# Fitting a nanobody to a Spo0A C-terminal domain-containing protein

A phenylalanine sits where a helix gives way to a loop in the target, the sporulation initiation factor Spo0A C-terminal domain-containing protein from a Clostridiales bacterium. With several leucines, it forms a hydrophobic site bordered by polar and charged groups. The binder designed against this site was a nanobody (VHH).

Target sequence: MNEKELFHMRKIIKLTLIKIGIRCDLIGFVYLCYAVELVILDPELSFHLCKELYVKIGEKFNVAKTSSIERSIRHAIDIAQVEKNFLILNEMFGSLLYSINDKPTSGELIRLVAEYYRLGLYKEQLKIN

Starting nanobody: QVQLQESGGGLVQPGGSLRLSCAASGFTSSIYGMRWYRQAPGEEREFVAFIFISIGRTNYADSVKGRFTISRDNGKNTLYLQMNSLKPEDTAVYFCVAKQANRPESWGQGTQVTVSS

Here is the predicted structure of the unmutated complex.
Amino acid sequence: MNEKELFHMRKIIKLTLIKIGIRCDLIGFVYLCYAVELVILDPELSFHLCKELYVKIGEKFNVAKTSSIERSIRHAIDIAQVEKNFLILNEMFGSLLYSINDKPTSGELIRLVAEYYRLGLYKEQLKIN
Amino acid sequence: QVQLQESGGGLVQPGGSLRLSCAASGFTSSIYGMRWYRQAPGEEREFVAFIFISIGRTNYADSVKGRFTISRDNGKNTLYLQMNSLKPEDTAVYFCVAKQANRPESWGQGTQVTVSS
């Protein structure tokens, strides 16, 4: 993947997380952006969060404990739930995935954003050419 | 072009169990969700179970909750429906359905399940 394609992918990931309601001023947003990028490039990482995915995030951002990464991501999700529910995910995927009091796990959110990109669903809703 | 082939149907006594399989072939990378539907003679098709593949979230019709389990073998592109505590009202043709991005749903040919009463 060349630099133009990487830049485009990173932009879509950020816009998708913002659309979902993840605040961009939280460190968990930064971790989520990179986590999603890694899973798009290597989908097997989504099955090994603590052992592989979060280790790579820790290396990128100089974070010694993967538990800090998980806590930061979960915090971002918890804030999004309080400020805005996750019902928009149902609309984004045309599927009944979440109820009003439901929220994704860290792994669910990472895989959903990666899938939204992989399936090209952003083209219809974000109007990006 | 996804092709779906159901198998594992048959005749079973009430209270028994069956495991249905659905093998997917062709362009399977576009599949993001899979469903089981069933249809008894003279009735409309009825939703049974759904799985969203990337996150493994499932939902079920109320009539089958606690008795049926949808699952998937990622390595073989195979969808399963484990049916326990079967009842005569579960008698139907069971269809596997693949949800695809930007494409019509793909349907299998169906497999007959008969619960003798």
């Amino acid at each position: 993947m060349n630099e133009k394609e990487l830049f485009h992918m990173r932009k879509i990931i950020k816009l998708t997380l913002i659309k979902i309601g993840i605040r961009c001023d939280l460190i968990g947003f930064v971790y989520l952006c990179y986590a999603v990028e890694l899973v798009i490039l290597d989908p097997e990482l989504s099955f090994h969060l603590c052992k592989e995915l979060y280790v790579k995030i820790g290396e990128k951002f100089n974070v010694a404990k993967t538990s800090s990464i998980e806590r930061s991501i979960r915090h971002a999700i918890d804030i999004a739930q309080v400020e805005k529910n996750f019902l928009i995910l149902n609309e984004m995927f045309g599927s009944l995935l979440y109820s009003i009091n439901d929220k994704p796990t860290s792994g669910e959110l990472i895989r959903l954003v990666a899938e939204y990109y992989r399936l090209g669903l952003y083209k219809e809703q974000l109007k990006i050419n | 072009q996804v092709q779906l082939q159901e198998s594992g149907g048959g005749l079973v006594q009430p209270g028994g169990s069956l495991r249905l399989s659905c093998a997917a072939s062709g362009f399977t990378s576009s599949i993001y969700g899979m469903r089981w539907y069933r249809q008894a003679p003279g009735e409309e098709r009825e939703f049974v179970a759904f799985i969203f593949i990337s996150i493994g979230r499932t939902n079920y019709a109320d009539s089958v909750k606690g008795r049926f389990t949808i699952s998937r073998d990622n390595g073989k592109n195979t969808l399963y429906l484990q049916m326990n505590s079967l009842k005569p009202e579960d008698t139907a043709v069971y269809f596997c359905v693949a949800k695809q991005a930007n494409r019509p749903e793909s349907w299998g040919q169906g497999t007959q399940v008969t619960v003798s009463s």

Residues are numbered sequentially along each chain, not by an antibody scheme. All structures and binding changes described here were predicted by computation, and none was observed in an experiment.

In the starting design, most contacts came from CDR2, the second of the nanobody's binding loops. Its F50, F52 and I55 packed against the target, while S54, R57 and N59 made hydrogen bonds. Binder Y32 in CDR1 and A101 in CDR3 rested on target L119.

## Trial 1: R57W

The CDR2 replacement R57W was computed to be strongly unfavorable. The arginine had formed salt bridges with target D102 and E108, hydrogen-bonded to the backbone of L97 and lain against Y98. With tryptophan, the nanobody could not be placed reliably. A rigid, neutral ring was probably a poor substitute for a flexible, positive side chain beside these acids.

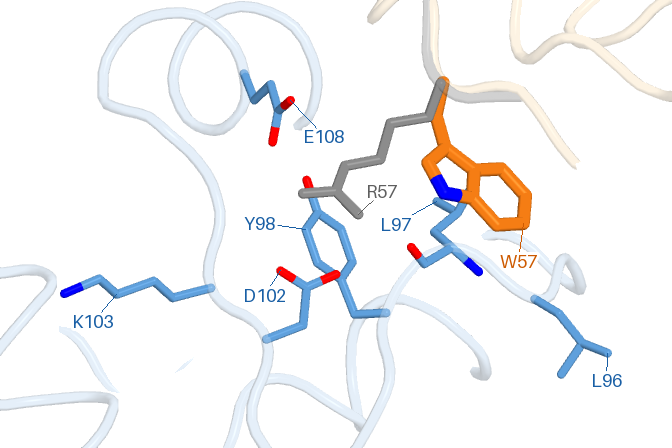
R57W is shown with the variant laid onto the earlier pose, the old side chain gray, the new one orange and target residues, including Y98, D102 and E108, blue. Throughout, dashed lines are the polar contacts of just the one model drawn; the description keeps to bonds found in a majority of the models.

## Trial 2: S30L

S30L, in CDR1, was computed to be favorable and entered the best design so far. Serine had only grazed target L119, and leucine did the same. A nonpolar side chain might suit that neighbor, but the contacts did not explain the gain.

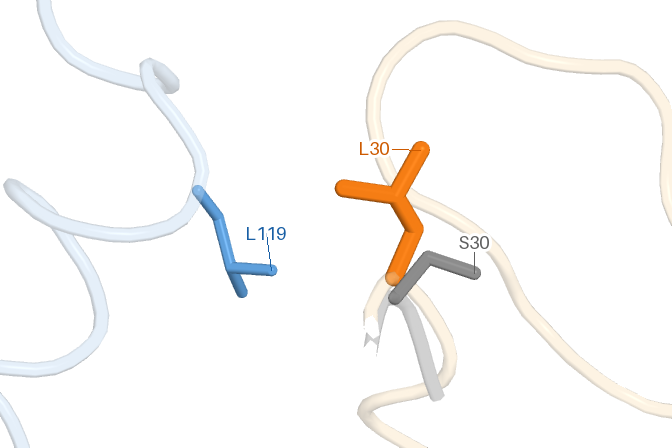
S30L is shown with target L119.

## Trial 3: F50M

The prediction for F50M, in CDR2, was strongly unfavorable, so phenylalanine stayed. Its ring had rested against target S95, and the methionine variant had no dependable binding geometry. With the neighbors it had in this design, the rigid ring may have been needed to seat the target loop.

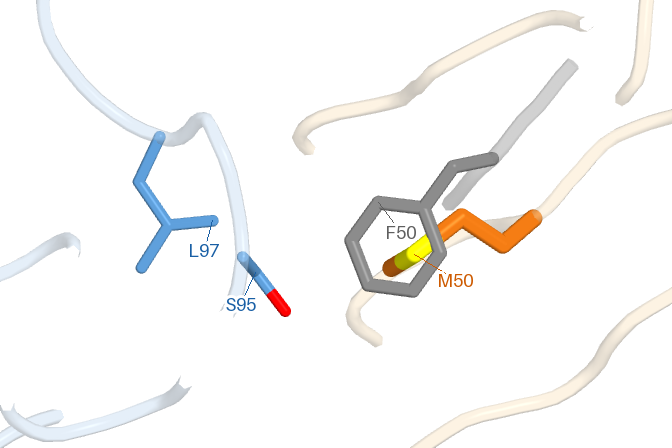
F50M appears beside target S95 and L97.

## Trial 4: G33D and R35Y

Made together in CDR1, G33D and R35Y were computed to be favorable, and both were carried forward. Glycine had made no lasting contact, whereas aspartate hydrogen-bonded to target S95. At position 35, arginine had brushed target G94, and tyrosine lightly touched G94, S95 and L96.

Elsewhere, binder F50 and the framework residue F47 gained packing against target L96, while binder S54 lost its backbone hydrogen bond to target R111. A closer fit around the target loop plausibly outweighed that loss, though neither replacement could be credited alone.

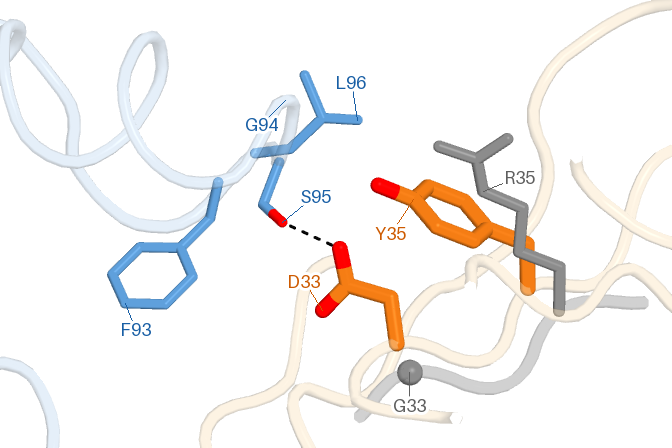
G33D and R35Y are drawn with target F93, G94, S95 and L96.

## Trial 5: D33Y and F50L

Combining D33Y in CDR1 with F50L in CDR2 was computed to be highly unfavorable. Tyrosine exchanged the aspartate's hydrogen bond to target S95 for one to the backbone of F93, and packed against both residues. Leucine barely reached target S95, where phenylalanine had covered S95, L96 and L97.

Binder F47 also left target L96, and hydrogen bonds disappeared between binder S29 and target R118 and between binder K99 and target G94. The hold on the loop seemed to loosen, but either replacement could have been responsible.

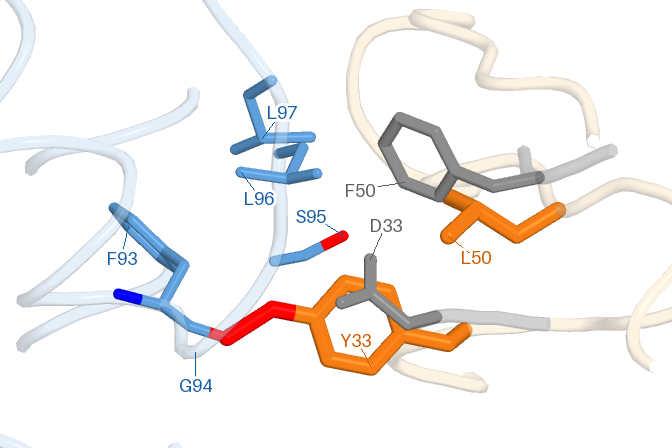
D33Y and F50L are shown along target residues F93 to L97.

## Trial 6: I55V

I55V, in CDR2, was computed to be unfavorable by a wide margin. Isoleucine had fitted against E108, R111 and L112 on a target helix, and valine left the complex without a trustworthy pose. Valine is also branched and nonpolar but has one carbon fewer, which suggested that reaching this helix required the extra length.

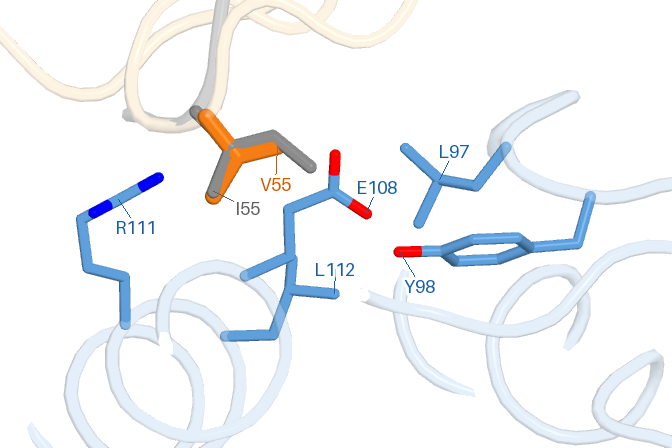
I55V is shown among target L97, Y98, E108, R111 and L112.

## Trial 7: S54H and N102R

S54H in CDR2 and N102R in CDR3 were jointly computed to be strongly unfavorable. Serine had lain against target E115, and asparagine had only skimmed target L119 and G120. No reliable arrangement emerged for the variant. Either larger side chain might have crowded the interface, but their effects could not be separated.

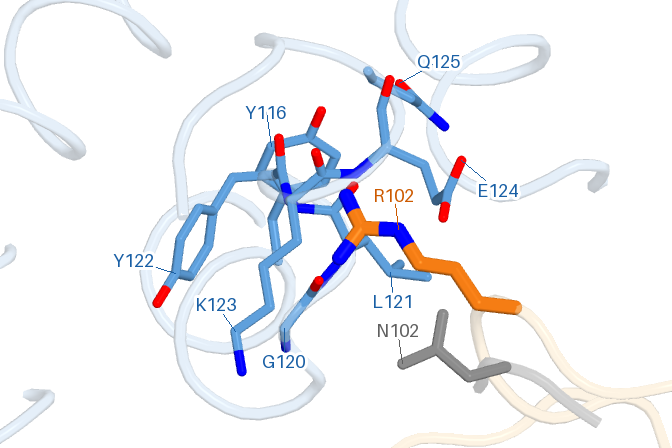
N102R is shown with the variant laid onto the earlier pose, near target Y116, G120, L121 and E124.

## Trial 8: K99S

For K99S, in CDR3, the computed effect was strongly unfavorable. Lysine had hydrogen-bonded to the backbone of target G94, while serine made no persistent contact. The bond from the backbone of binder S29 to target R118 was lost too. Serine can donate a hydrogen bond, but it was probably too short to deliver one here.

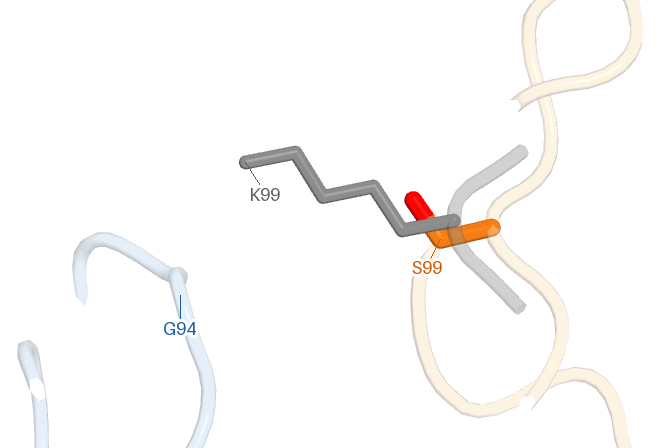
K99S is drawn with target G94.

## Trial 9: F52L

The CDR2 replacement F52L was computed to be very unfavorable. Phenylalanine had nestled among target F93, L97 and L112, the hydrophobic center of the site. With leucine, the nanobody's placement became uncertain. Hydrophobic character alone was apparently insufficient, and the broad, flat ring may have been what spanned these residues.

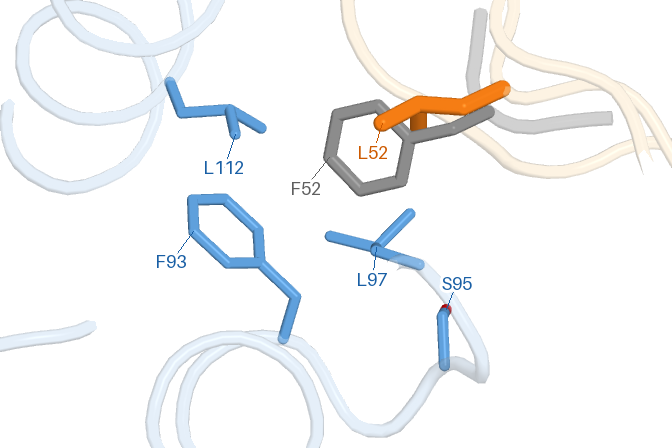
F52L appears with target F93, S95, L97 and L112.

## Trial 10: Y32L and Y35T

Y32L and Y35T, both in CDR1, were computed to be unfavorable as a pair. Binder Y32 had hydrogen-bonded to the backbone of target F93 and packed against F93 and L119, whereas leucine kept only the L119 contact. Threonine lost the light touch that Y35 had on the target loop.

Packing also vanished between binder F47 and target L96, and between binder R57 and target L97. The smaller side chains probably left the interface less well filled, although the share of each was unknown.

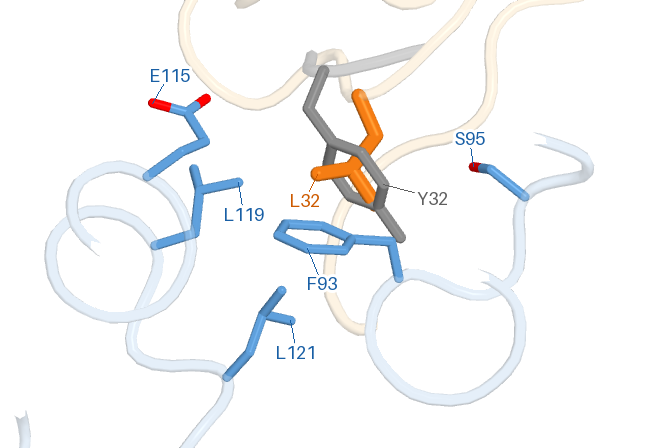
Y32L is shown with target F93, S95, E115, L119 and L121.

## Trial 11: Y32I and F52Q

Pairing Y32I in CDR1 with F52Q in CDR2 was computed to be strongly unfavorable. Both original rings had touched target F93, with Y32 extending to target L119 and F52 to target L97 and L112. The variant yielded no credible pose. Polar glutamine would be expected to suit this hydrophobic patch poorly, and isoleucine lacks tyrosine's hydroxyl, so both may have contributed.

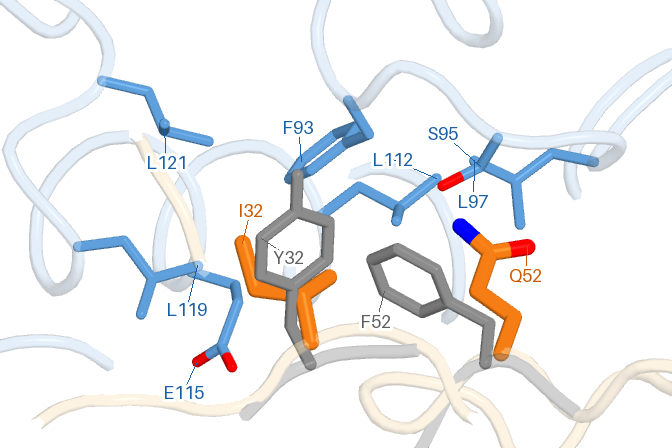
Y32I and F52Q are shown with the variant laid onto the earlier pose, beside target F93, L97, L112 and L119.

## Trial 12: F50L and N59H

The CDR2 pair F50L and N59H was computed to be highly unfavorable, leaving the trial 4 variant as the best design so far. Binder F50 had covered target S95 to L97, and N59 had hydrogen-bonded to the backbone of target L96. The new variant could not be positioned with confidence. Both designs containing L50 had fared badly, which cast suspicion on leucine without isolating its effect.

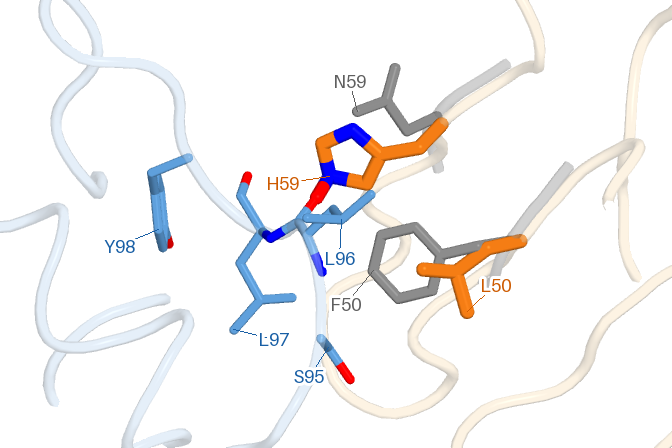
F50L and N59H are drawn with target S95, L96, L97 and Y98.

## Trial 13: F50M

F50M, now made in a design carrying D33 and Y35, was computed to be favorable and was kept. Methionine retained the packing against target L96 and L97 but gave up S95. Binder Y35 gained hydrogen bonds to target S95 and the backbone of L96. Binder K99 also settled against target G94, while binder S29 lost its bond to target R118.

The same replacement had been computed to be strongly unfavorable in trial 3, and only G33D and R35Y distinguished the two backgrounds. Flexible methionine may have given Y35 room to engage the loop, an opportunity the earlier design lacked. A result at one position can therefore reverse when its neighbors change.

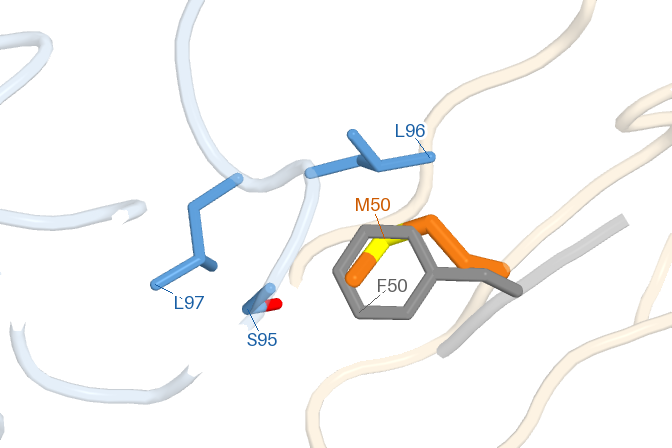
F50M is shown with target S95, L96 and L97.

## Trial 14: R57K

R57K, in CDR2, was computed to be roughly neutral, and arginine was retained. Lysine still lay against target L97 and Y98 but lacked the salt bridges to D102 and E108 and the hydrogen bond to the L97 backbone. Binder S54 also lost contact with target E115.

This tempered the reading of trial 1, since those particular salt bridges appeared dispensable. A long, flexible, positive side chain, which lysine offers and tryptophan does not, may have been enough.

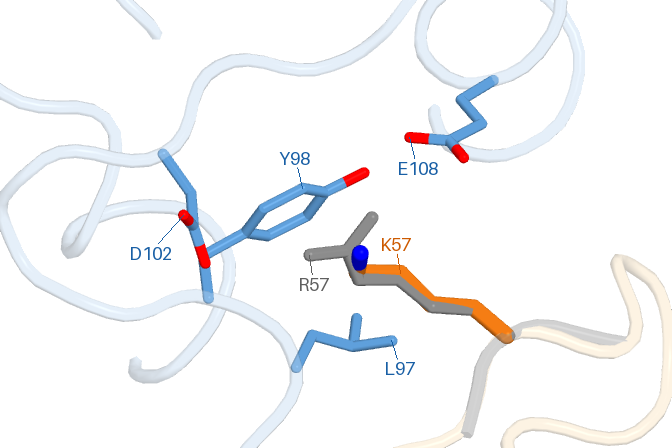
R57K appears with target L97, Y98, D102 and E108.

## Trial 15: Y35W

The computed effect of Y35W, in CDR1, was favorable, and this variant became the best design so far. Tryptophan gave up the tyrosine's hydrogen bonds to target S95 and the L96 backbone, and packed against both residues. Binder N59 gained packing against target L96, while binder K99 lost its packing against target G94. The larger ring's fit on the loop apparently more than repaid the lost bonds.

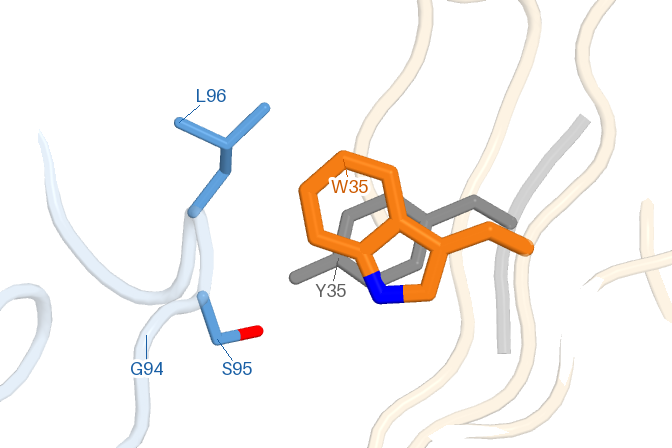
Y35W is drawn with target G94, S95 and L96.

## Trial 16: A101V

A101V, in CDR3, was computed to be unfavorable and was not kept. Alanine and valine both rested on target L119, so the contacts offered no explanation. The branched side chain may have been awkward in a space that suited a methyl group.

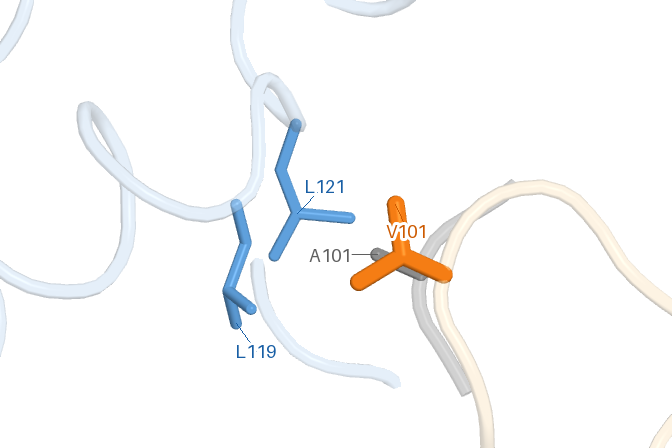
A101V is shown beside target L119 and L121.

## Trial 17: M50F

M50F, which restored the original CDR2 residue, was computed to be strongly unfavorable, so methionine stayed. In this background methionine had packed against target L96, while phenylalanine reached both L96 and L97. The added contact did not account for the outcome. One possibility, consistent with trials 3 and 13, was that the ring became a hindrance once the neighboring CDR1 positions held aspartate and an aromatic residue.

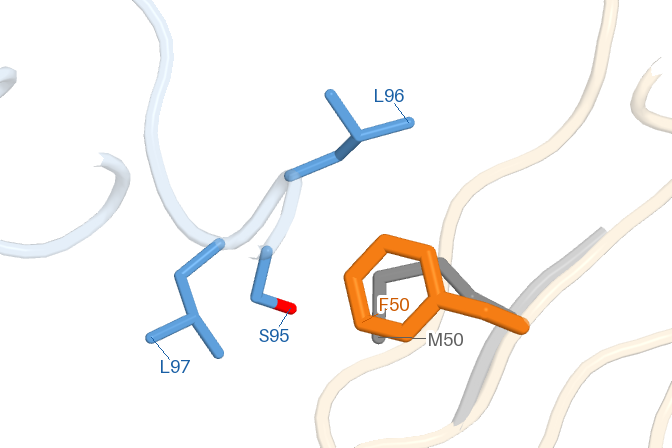
M50F appears with target S95, L96 and L97.

## The resulting design

The best design overall came from trial 15 and differed from the start by S30L, G33D, R35W and F50M. Its binding was computed to be far more favorable than that of the starting nanobody, and its interface was predicted with confidence.

Final nanobody: QVQLQESGGGLVQPGGSLRLSCAASGFTSLIYDMWWYRQAPGEEREFVAMIFISIGRTNYADSVKGRFTISRDNGKNTLYLQMNSLKPEDTAVYFCVAKQANRPESWGQGTQVTVSS

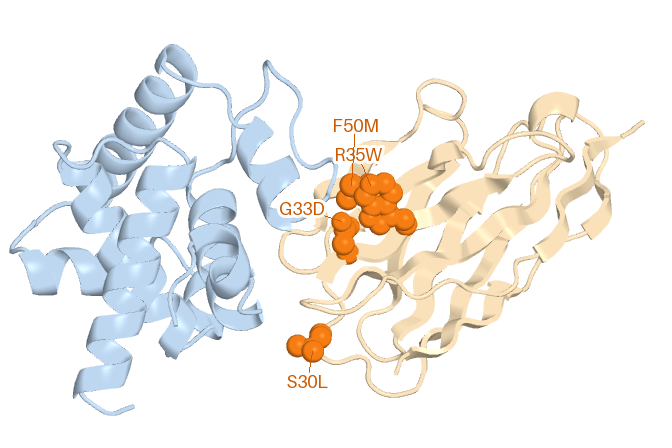
The whole final complex is shown with the target pale blue, the binder pale orange and the side chains that differ from the start as orange spheres.

## What this target wants from a binder

The predictions favored full coverage of the hydrophobic center: phenylalanine at binder position 52 against target F93, L97 and L112, and isoleucine at 55 against the adjoining helix. Tyrosine at binder position 32 linked target F93 and L119, although it was only ever replaced alongside another residue.

Along the target loop from G94 to L97, they favored binder D33, W35 and M50 as a set, combining a hydrogen-bond acceptor, a broad ring and a flexible nonpolar chain. Binder F47 added packing, and N59 and the long K99 bonded to the loop's backbone. Toward the edges, the predictions supported arginine or lysine at binder position 57, a small alanine at 101 and, for unclear reasons, leucine at 30.

They argued against shrinking binder residues 52, 55 or 99, placing tryptophan at 57, or enlarging 101 to valine. At position 50 the choice depended on the neighbors: phenylalanine was favored with the original G33 and R35, and methionine once aspartate and an aromatic residue had taken their places.